Biochemist: The target is 3,4-dihydroxy-2-butanone-4-phosphate synthase from Mycobacteriales: MTVLLERATPAQDSSHIAHEVFDDVRGGRPVVVSDVESGRVVLALAAEPATTEEMAFVIRFGSGLVTVSLPADRCRVLGLPPMLPAGDVTPGAPTDFAVSVDAVAGVGTGISAADRARTLRALADDRLGHADFTRPGHVLVVGVAADAAASYGRARELGEVACRTGLSGVVAFTDLVSVRDETQMADAGEAFEFADEHGLRVVTVQQIRGTAAS

The starting design is a 72-residue minibinder: MSKYDYEEIKIEAYHGLYNLKLKEEHPGQMAQMERGLKFYKGQLEKIKEDPDFADNVPEIEELIEIIDEVLS

Where does it sit?

Structural biologist: Two binder helices cover a site made largely of loops. The target offers nonpolar surfaces at Leu65, Phe97, Ile111 and Met185, and charges at Arg40, Arg154 and Asp175. Every structure and binding outcome here is computed rather than measured.

Biochemist: Binder Gln32 rests against target Ile59. Would p.Gln32Asn make a stronger or weaker candidate?

Structural biologist: Neither; it seems equivalent in the prediction. Asparagine still reaches target Ile59, which may explain why shortening the side chain is tolerated. The starting sequence remains the working design.

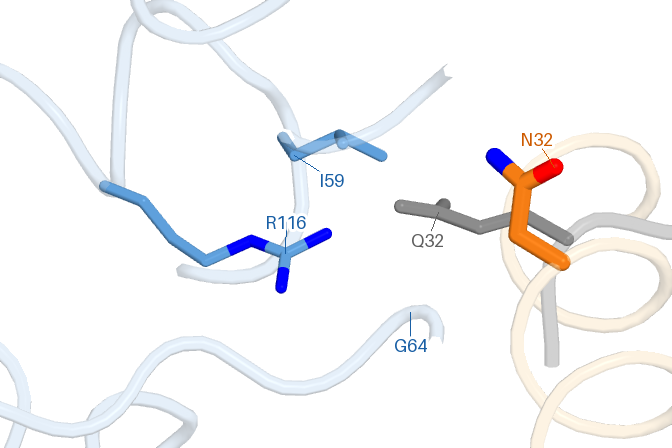
The change p.Gln32Asn beside target Ile59, Gly64 and Arg116, with the old side chain gray, the new one orange and target residues blue. Here and below, any dashes link polar atoms that lie close in one sampled model; only those that persist from model to model count as bonds in the text.

Biochemist: Binder Tyr4 touches target Pro94, binder His15 meets target Leu65, and binder Gly42 grazes target Thr183 and Gln184. Weaker or stronger with p.Tyr4Asn + p.His15Arg + p.Gly42Leu?

Structural biologist: Weaker, as modelled. The asparagine has no stable partner, the arginine hydrogen-bonds to target Thr67, and the leucine meets target Thr183. The binder shifts, and its Phe39 loses target Asp175. That rearrangement may be costly, but no single change can be blamed.

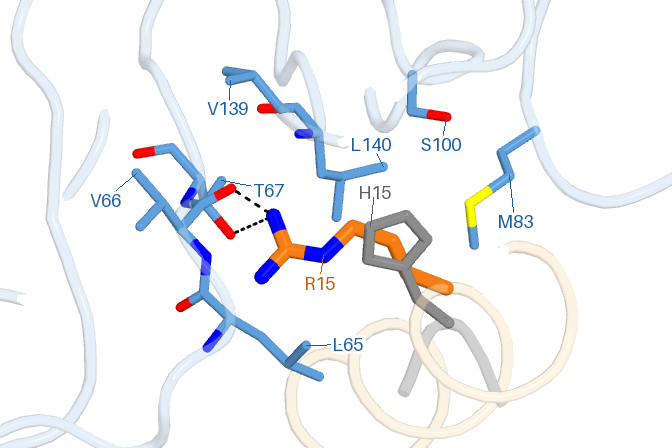
The change p.His15Arg among target Leu65, Thr67, Met83 and Leu140.

Biochemist: Binder Gln43 hydrogen-bonds to the target's Thr183 backbone and touches its Met185. Does p.Gln43Ile reduce binding?

Structural biologist: No, predicted binding holds. Isoleucine lies against target Gln184 instead, suggesting that the hydrogen bond is replaceable. The change is not carried forward.

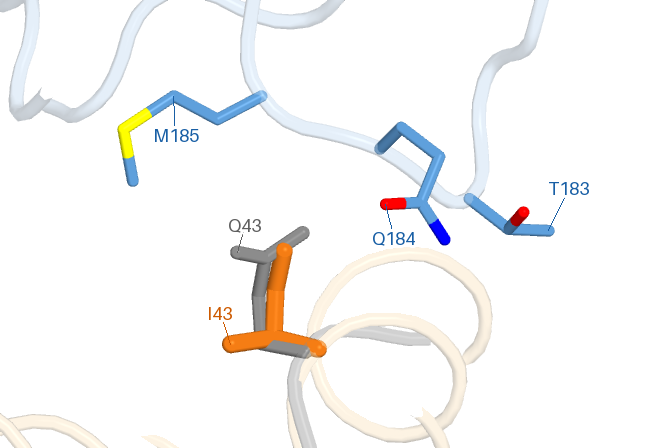
The change p.Gln43Ile beside target Thr183, Gln184 and Met185.

Biochemist: Binder Asp5 only brushes target Ser38 and Arg40. Does p.Asp5Leu raise, lower or preserve binding?

Structural biologist: It preserves predicted binding. Leucine leans on target Arg40, and binder Glu8 and Glu12 pick up target Tyr152. These additions bring no clear benefit, so aspartate stays.

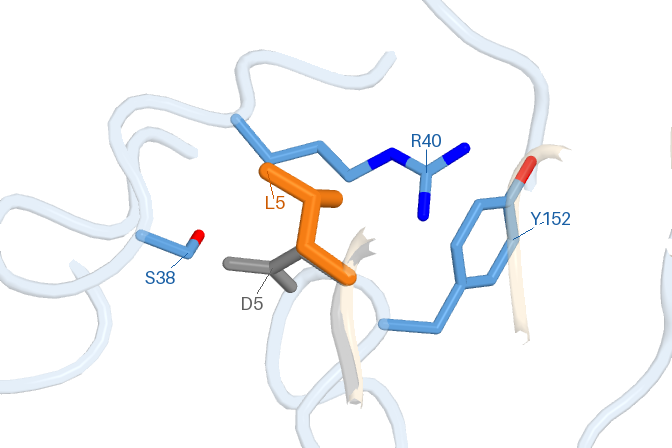
The change p.Asp5Leu near target Ser38, Arg40 and Tyr152.

Biochemist: Binder Asn19 skims target Leu65, Gly137 and His138, while binder Phe39 nestles among target Ser63, Asp175, Val177, Gln184 and Met185. Up, down or flat after p.Asn19His + p.Phe39Lys?

Structural biologist: Predicted binding is far down. The binder cannot be placed reliably, so there are no new contacts to interpret. Replacing a well-surrounded ring with a charge is a plausible cause, though the histidine may contribute.

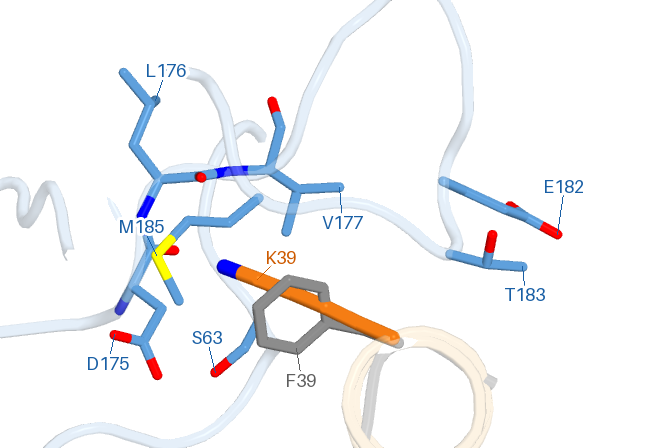
The change p.Phe39Lys, overlaid on the working design's pose, near target Ser63, Asp175, Val177 and Met185.

Biochemist: Binder Lys3 has no lasting contact. In the binder's loop, His26 touches target Thr109 and Ile111 and hydrogen-bonds to target His138. Does p.Lys3Arg + p.His26Asn cost us anything?

Structural biologist: No, it gains predicted binding, and both changes enter the working design. The asparagine hydrogen-bonds to target Thr109 and keeps target Ile111. The arginine just grazes target Gly92, but neighboring binder Tyr4 gains hydrogen bonds to target Asp96 and the Tyr152 backbone. Either region could supply the benefit.

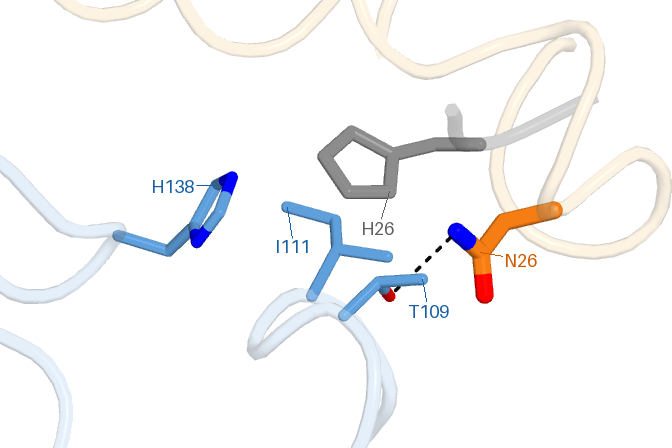
The change p.His26Asn beside target Thr109, Ile111 and His138.

Biochemist: Binder Glu12 forms a salt bridge with target Arg40, touching target Leu65 near the negative Asp175. Binder Arg35 bonds to the target's Arg60 backbone and touches its Glu182. Would p.Glu12Asp + p.Arg35Ala be stronger or weaker?

Structural biologist: Weaker, the prediction suggests. Aspartate loses the salt bridge yet stays near target Asp175, and alanine gives up the backbone hydrogen bond. Probably attraction is lost while repulsion remains.

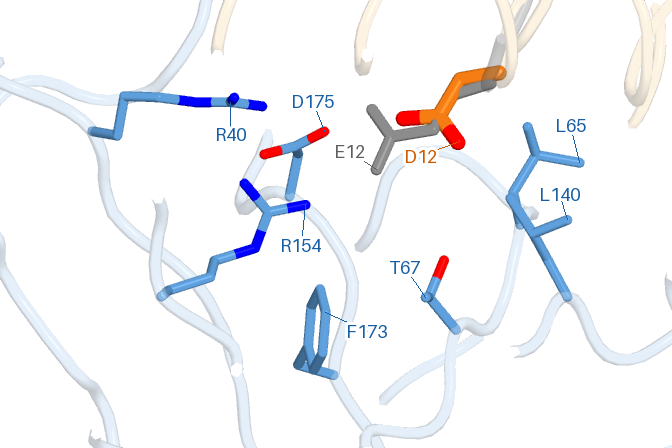
The change p.Glu12Asp among target Arg40, Leu65 and Asp175.

Biochemist: Binder Gly16 scarcely reaches target Leu65, and binder Lys46 hydrogen-bonds to target Gln184. Weaker or stronger with p.Gly16Trp + p.Lys46Gln?

Structural biologist: Computed to be weaker. Glutamine keeps that bond. Tryptophan covers target Gly64 and Leu65, but binder Tyr40 loses its contact with that leucine, so the large ring may displace useful packing.

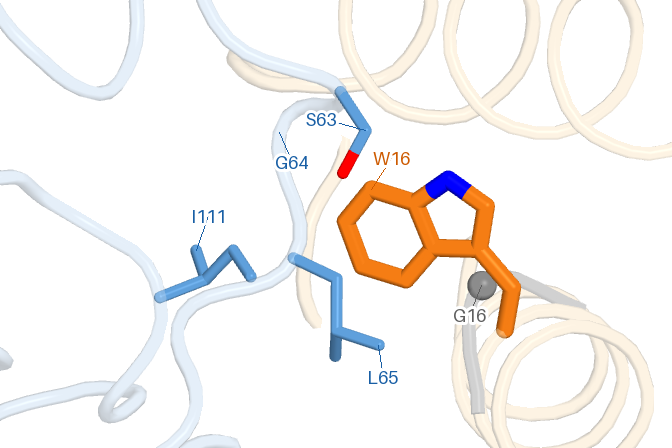
The change p.Gly16Trp near target Ser63, Gly64, Leu65 and Ile111.

Biochemist: Back to binder Phe39, seated against the target's Ser63, Asp175, Val177, Gln184 and Met185. Does p.Phe39Lys alone reduce binding?

Structural biologist: Yes, it reduces predicted binding. Lysine hydrogen-bonds to the backbone of target Ser178, Asp181, Glu182 and Gln184, but leaves target Ser63 and Asp175. Those bonds apparently cannot repay losing the ring and taking a charge partly out of water.

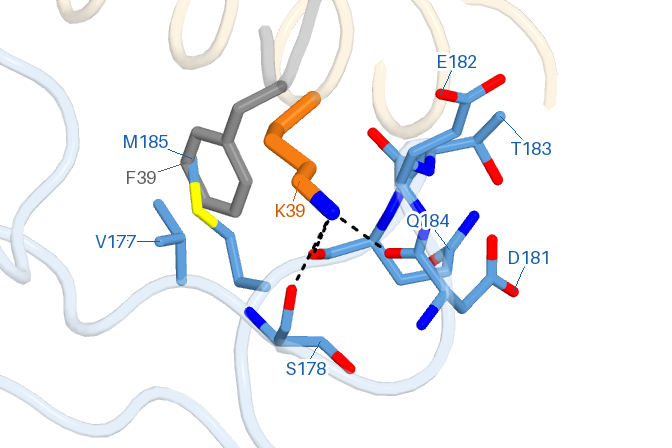
The change p.Phe39Lys beside target Ser178, Asp181, Glu182 and Gln184.

Biochemist: Binder Gln32 now touches target Ile59 and Gly64. Consider p.Gln32Phe. Does it raise, lower or preserve binding?

Structural biologist: It lowers modelled binding. The ring meets target Ile59 and Arg60 but leaves Gly64, and binder Glu12 loses target Leu65. Since asparagine is tolerated, this spot may suit a modest polar side chain better than a bulky ring.

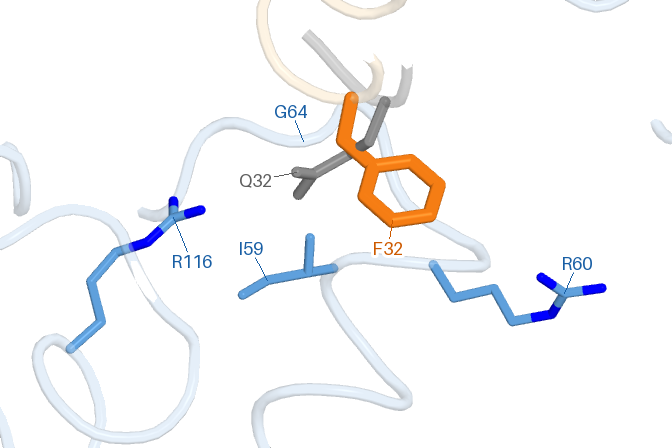
The change p.Gln32Phe near target Ile59, Arg60 and Gly64.

Biochemist: Binder Glu12 still pairs with target Arg40, beside target Leu65 and Asp175. Up, down or flat after p.Glu12Leu?

Structural biologist: Up, by prediction, and leucine joins the working design. It settles against target Leu65 and Leu140, while binder Tyr40 gains target Asp175. Nonpolar packing and relief from charge repulsion likely outweigh the salt bridge.

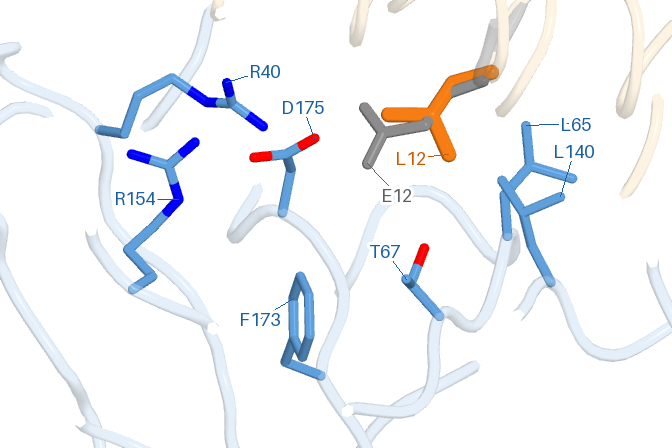
The change p.Glu12Leu among target Arg40, Leu65, Leu140 and Asp175.

Biochemist: One helical turn away, binder Glu8 forms salt bridges with target Arg40 and Arg154 and touches target Phe97. Binder Lys38 now only brushes target Glu182 and Thr183. Does p.Glu8Phe + p.Lys38His cost anything?

Structural biologist: Yes, predicted binding falls. Phenylalanine meets target Phe97 and Phe173 but forfeits both salt bridges, while histidine hardly reaches target Thr183. The lost charge pairing is the likelier cause, though it is not isolated.

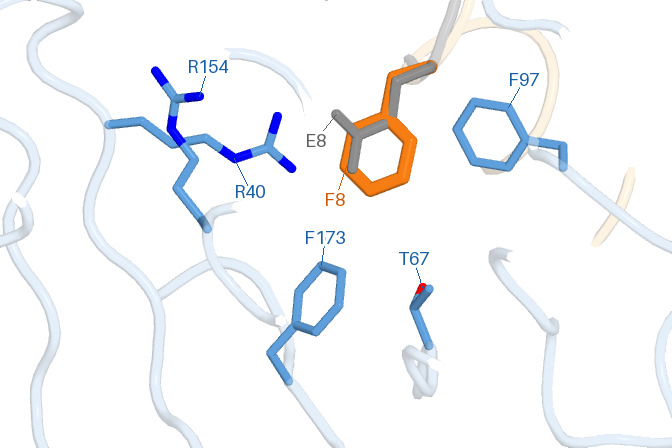
The change p.Glu8Phe among target Arg40, Phe97, Arg154 and Phe173.

Biochemist: Binder Glu7 rests on target Pro94, and binder Tyr18 on target Pro136. Would p.Glu7Asp + p.Tyr18Asn be a stronger or weaker candidate?

Structural biologist: Neither; it is predicted to be equivalent and is not kept. Aspartate retains its proline contact, the new asparagine has no stable partner, and binder Asn26 loses target Thr109 and Ile111. Those lost contacts appear dispensable here.

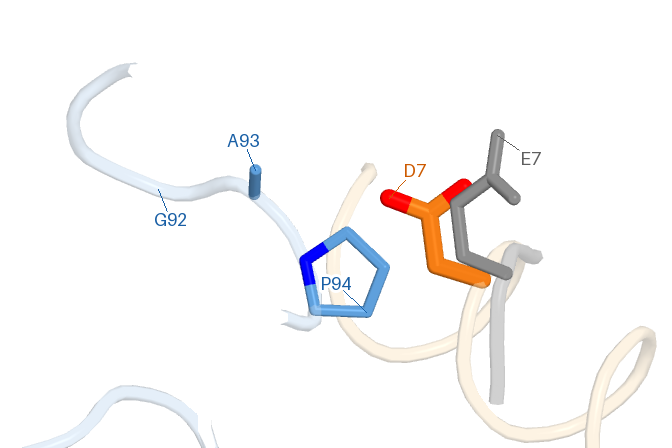
The change p.Glu7Asp beside target Gly92, Ala93 and Pro94.

Biochemist: Binder Tyr4 touches target Pro94, Phe97 and Tyr152 and hydrogen-bonds to target Asp96. Binder Asp5 now pairs with target Arg40 and Arg154. Weaker or stronger with p.Tyr4Arg + p.Asp5Asn?

Structural biologist: Neither, as computed. The new arginine keeps much of the packing and forms a salt bridge with target Asp96, while asparagine hydrogen-bonds to target Arg40. The polar interactions seem to trade evenly, and the working design stands.

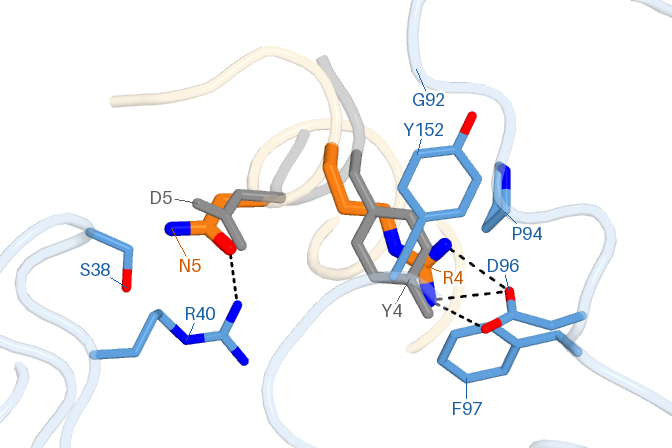
The changes p.Tyr4Arg + p.Asp5Asn near target Arg40, Pro94, Asp96 and Tyr152.

Biochemist: Binder Gln32 contacts target Ile59, and binder Gly36 lightly touches target Ser63. Does p.Gln32Asn + p.Gly36Leu reduce binding?

Structural biologist: Yes, in the prediction. Asparagine makes no lasting contact, leucine presses on target Gly64 and Leu65, and binder Tyr40 loses target Asp175. The asparagine alone is neutral in the starting design, which points tentatively to crowding by leucine.

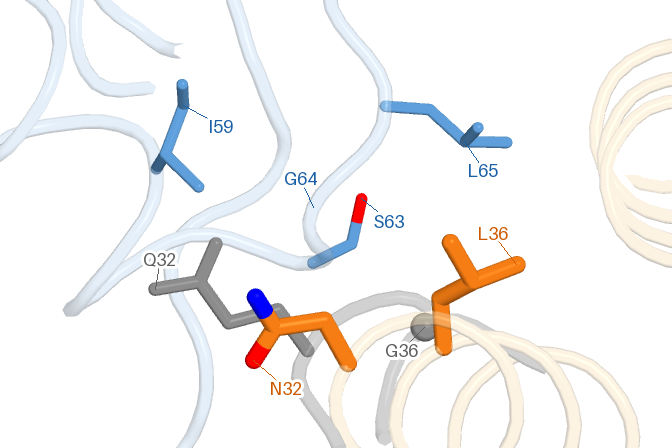
The changes p.Gln32Asn + p.Gly36Leu beside target Ile59, Ser63, Gly64 and Leu65.

Biochemist: Binder Tyr18 meets target Pro136, and binder Phe39 spans target Ser63, Asp175, Val177 and Thr183 through Met185. Does p.Tyr18Ile + p.Phe39Ile raise, lower or preserve binding?

Structural biologist: It lowers expected binding. Binder Ile18 finds no steady partner, and binder Ile39 reaches only target Val177, Thr183 and Gln184. Losing the tyrosine is tolerated in another variant, so the likelier problem is that isoleucine cannot match phenylalanine's reach.

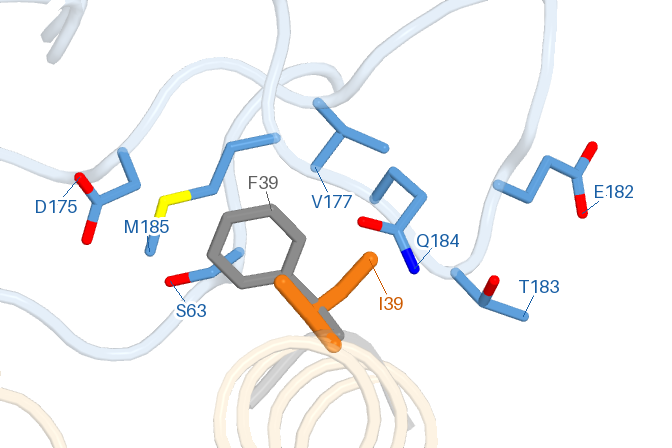
The change p.Phe39Ile among target Ser63, Asp175, Val177 and Met185.

Biochemist: Binder Leu12 sits on target Leu65 and Leu140, binder Leu22 grazes target His138, and binder Gln29 touches target Ile111. Up, down or flat after p.Leu12Tyr + p.Leu22Asp + p.Gln29Glu?

Structural biologist: Predicted binding is up, and all three enter the working design. Tyrosine keeps both leucine contacts, adds target Phe97 and hydrogen-bonds to target Thr67. Aspartate hydrogen-bonds to target His138, and glutamate adds target Ser112. An uncharged ring with a polar tip plausibly suits its mixed surroundings, but the credit cannot be divided.

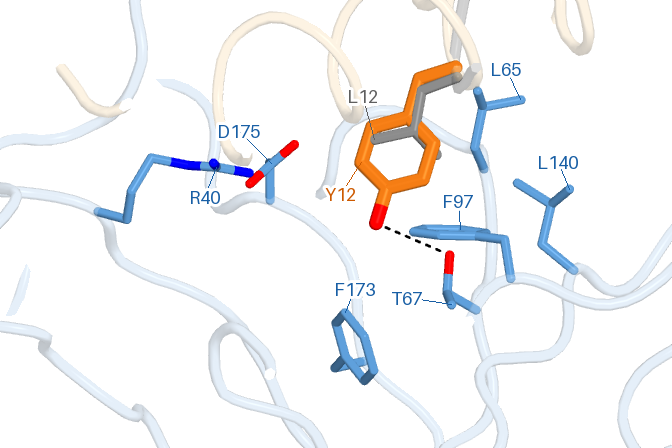
The change p.Leu12Tyr among target Leu65, Thr67, Phe97 and Leu140.

Biochemist: Binder Tyr4 contacts target Pro94 and Asp96, binder Asp5 pairs with target Arg40 and Arg154, and binder Met33 touches target Ile111. Does p.Tyr4Leu + p.Asp5Arg + p.Met33Arg cost anything?

Structural biologist: Yes, modelled binding drops. Leucine lies along target Gly92 through Pro94 and Tyr152, without the hydrogen bond to target Asp96. Binder Arg5 pairs with target Asp175 but approaches the positive target Arg40, and binder Arg33 still touches target Ile111. Repulsion and lost polar bonds may both contribute.

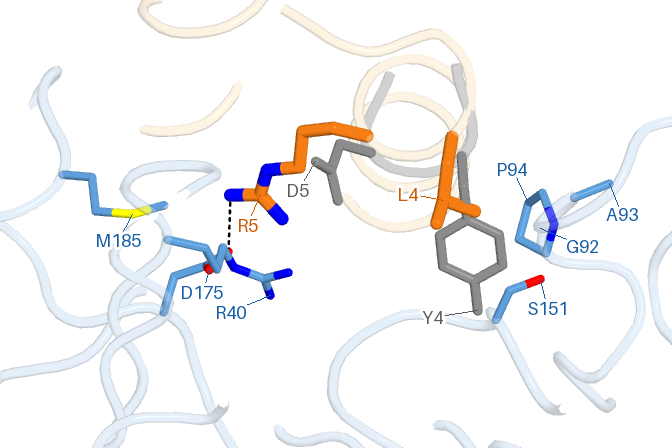
The changes p.Tyr4Leu + p.Asp5Arg near target Arg40, Pro94 and Asp175.

Biochemist: Which design comes out best overall?

Structural biologist: The one carrying p.Lys3Arg + p.Glu12Tyr + p.Leu22Asp + p.His26Asn + p.Gln29Glu. It is predicted to bind far better than the start, with a confidently modelled interface: MSRYDYEEIKIYAYHGLYNLKDKEENPGEMAQMERGLKFYKGQLEKIKEDPDFADNVPEIEELIEIIDEVLS

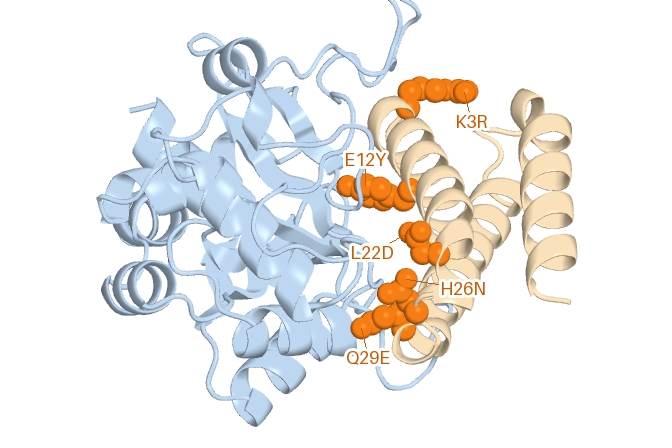
The final complex, with the target pale blue, the binder pale orange and side chains that differ from the start as orange spheres.

Biochemist: So what does this target want from a binder?

Structural biologist: On the binder's first helix, the predictions favor an uncharged leucine or tyrosine at position 12, against target Leu65 and Leu140. They appear to favor an acid at binder position 8, facing target Arg40 and Arg154, and a side chain at position 4 that can bond to target Asp96. On the second helix they favor binder Phe39, whose ring spans target Ser63, Val177 and Met185, with binder Tyr40 undisturbed beside it. Short polar residues at binder positions 22 and 26 accompany gains, though only alongside other changes.

The predictions argue against an acid at binder position 12, close to target Asp175, and against lysine at 39 or phenylalanine at 32. More tentatively, they disfavor isoleucine at binder position 39, arginine at 5, and bulky replacements for binder Gly16 and Gly36, where the target's Gly64 and Leu65 seem to leave little room.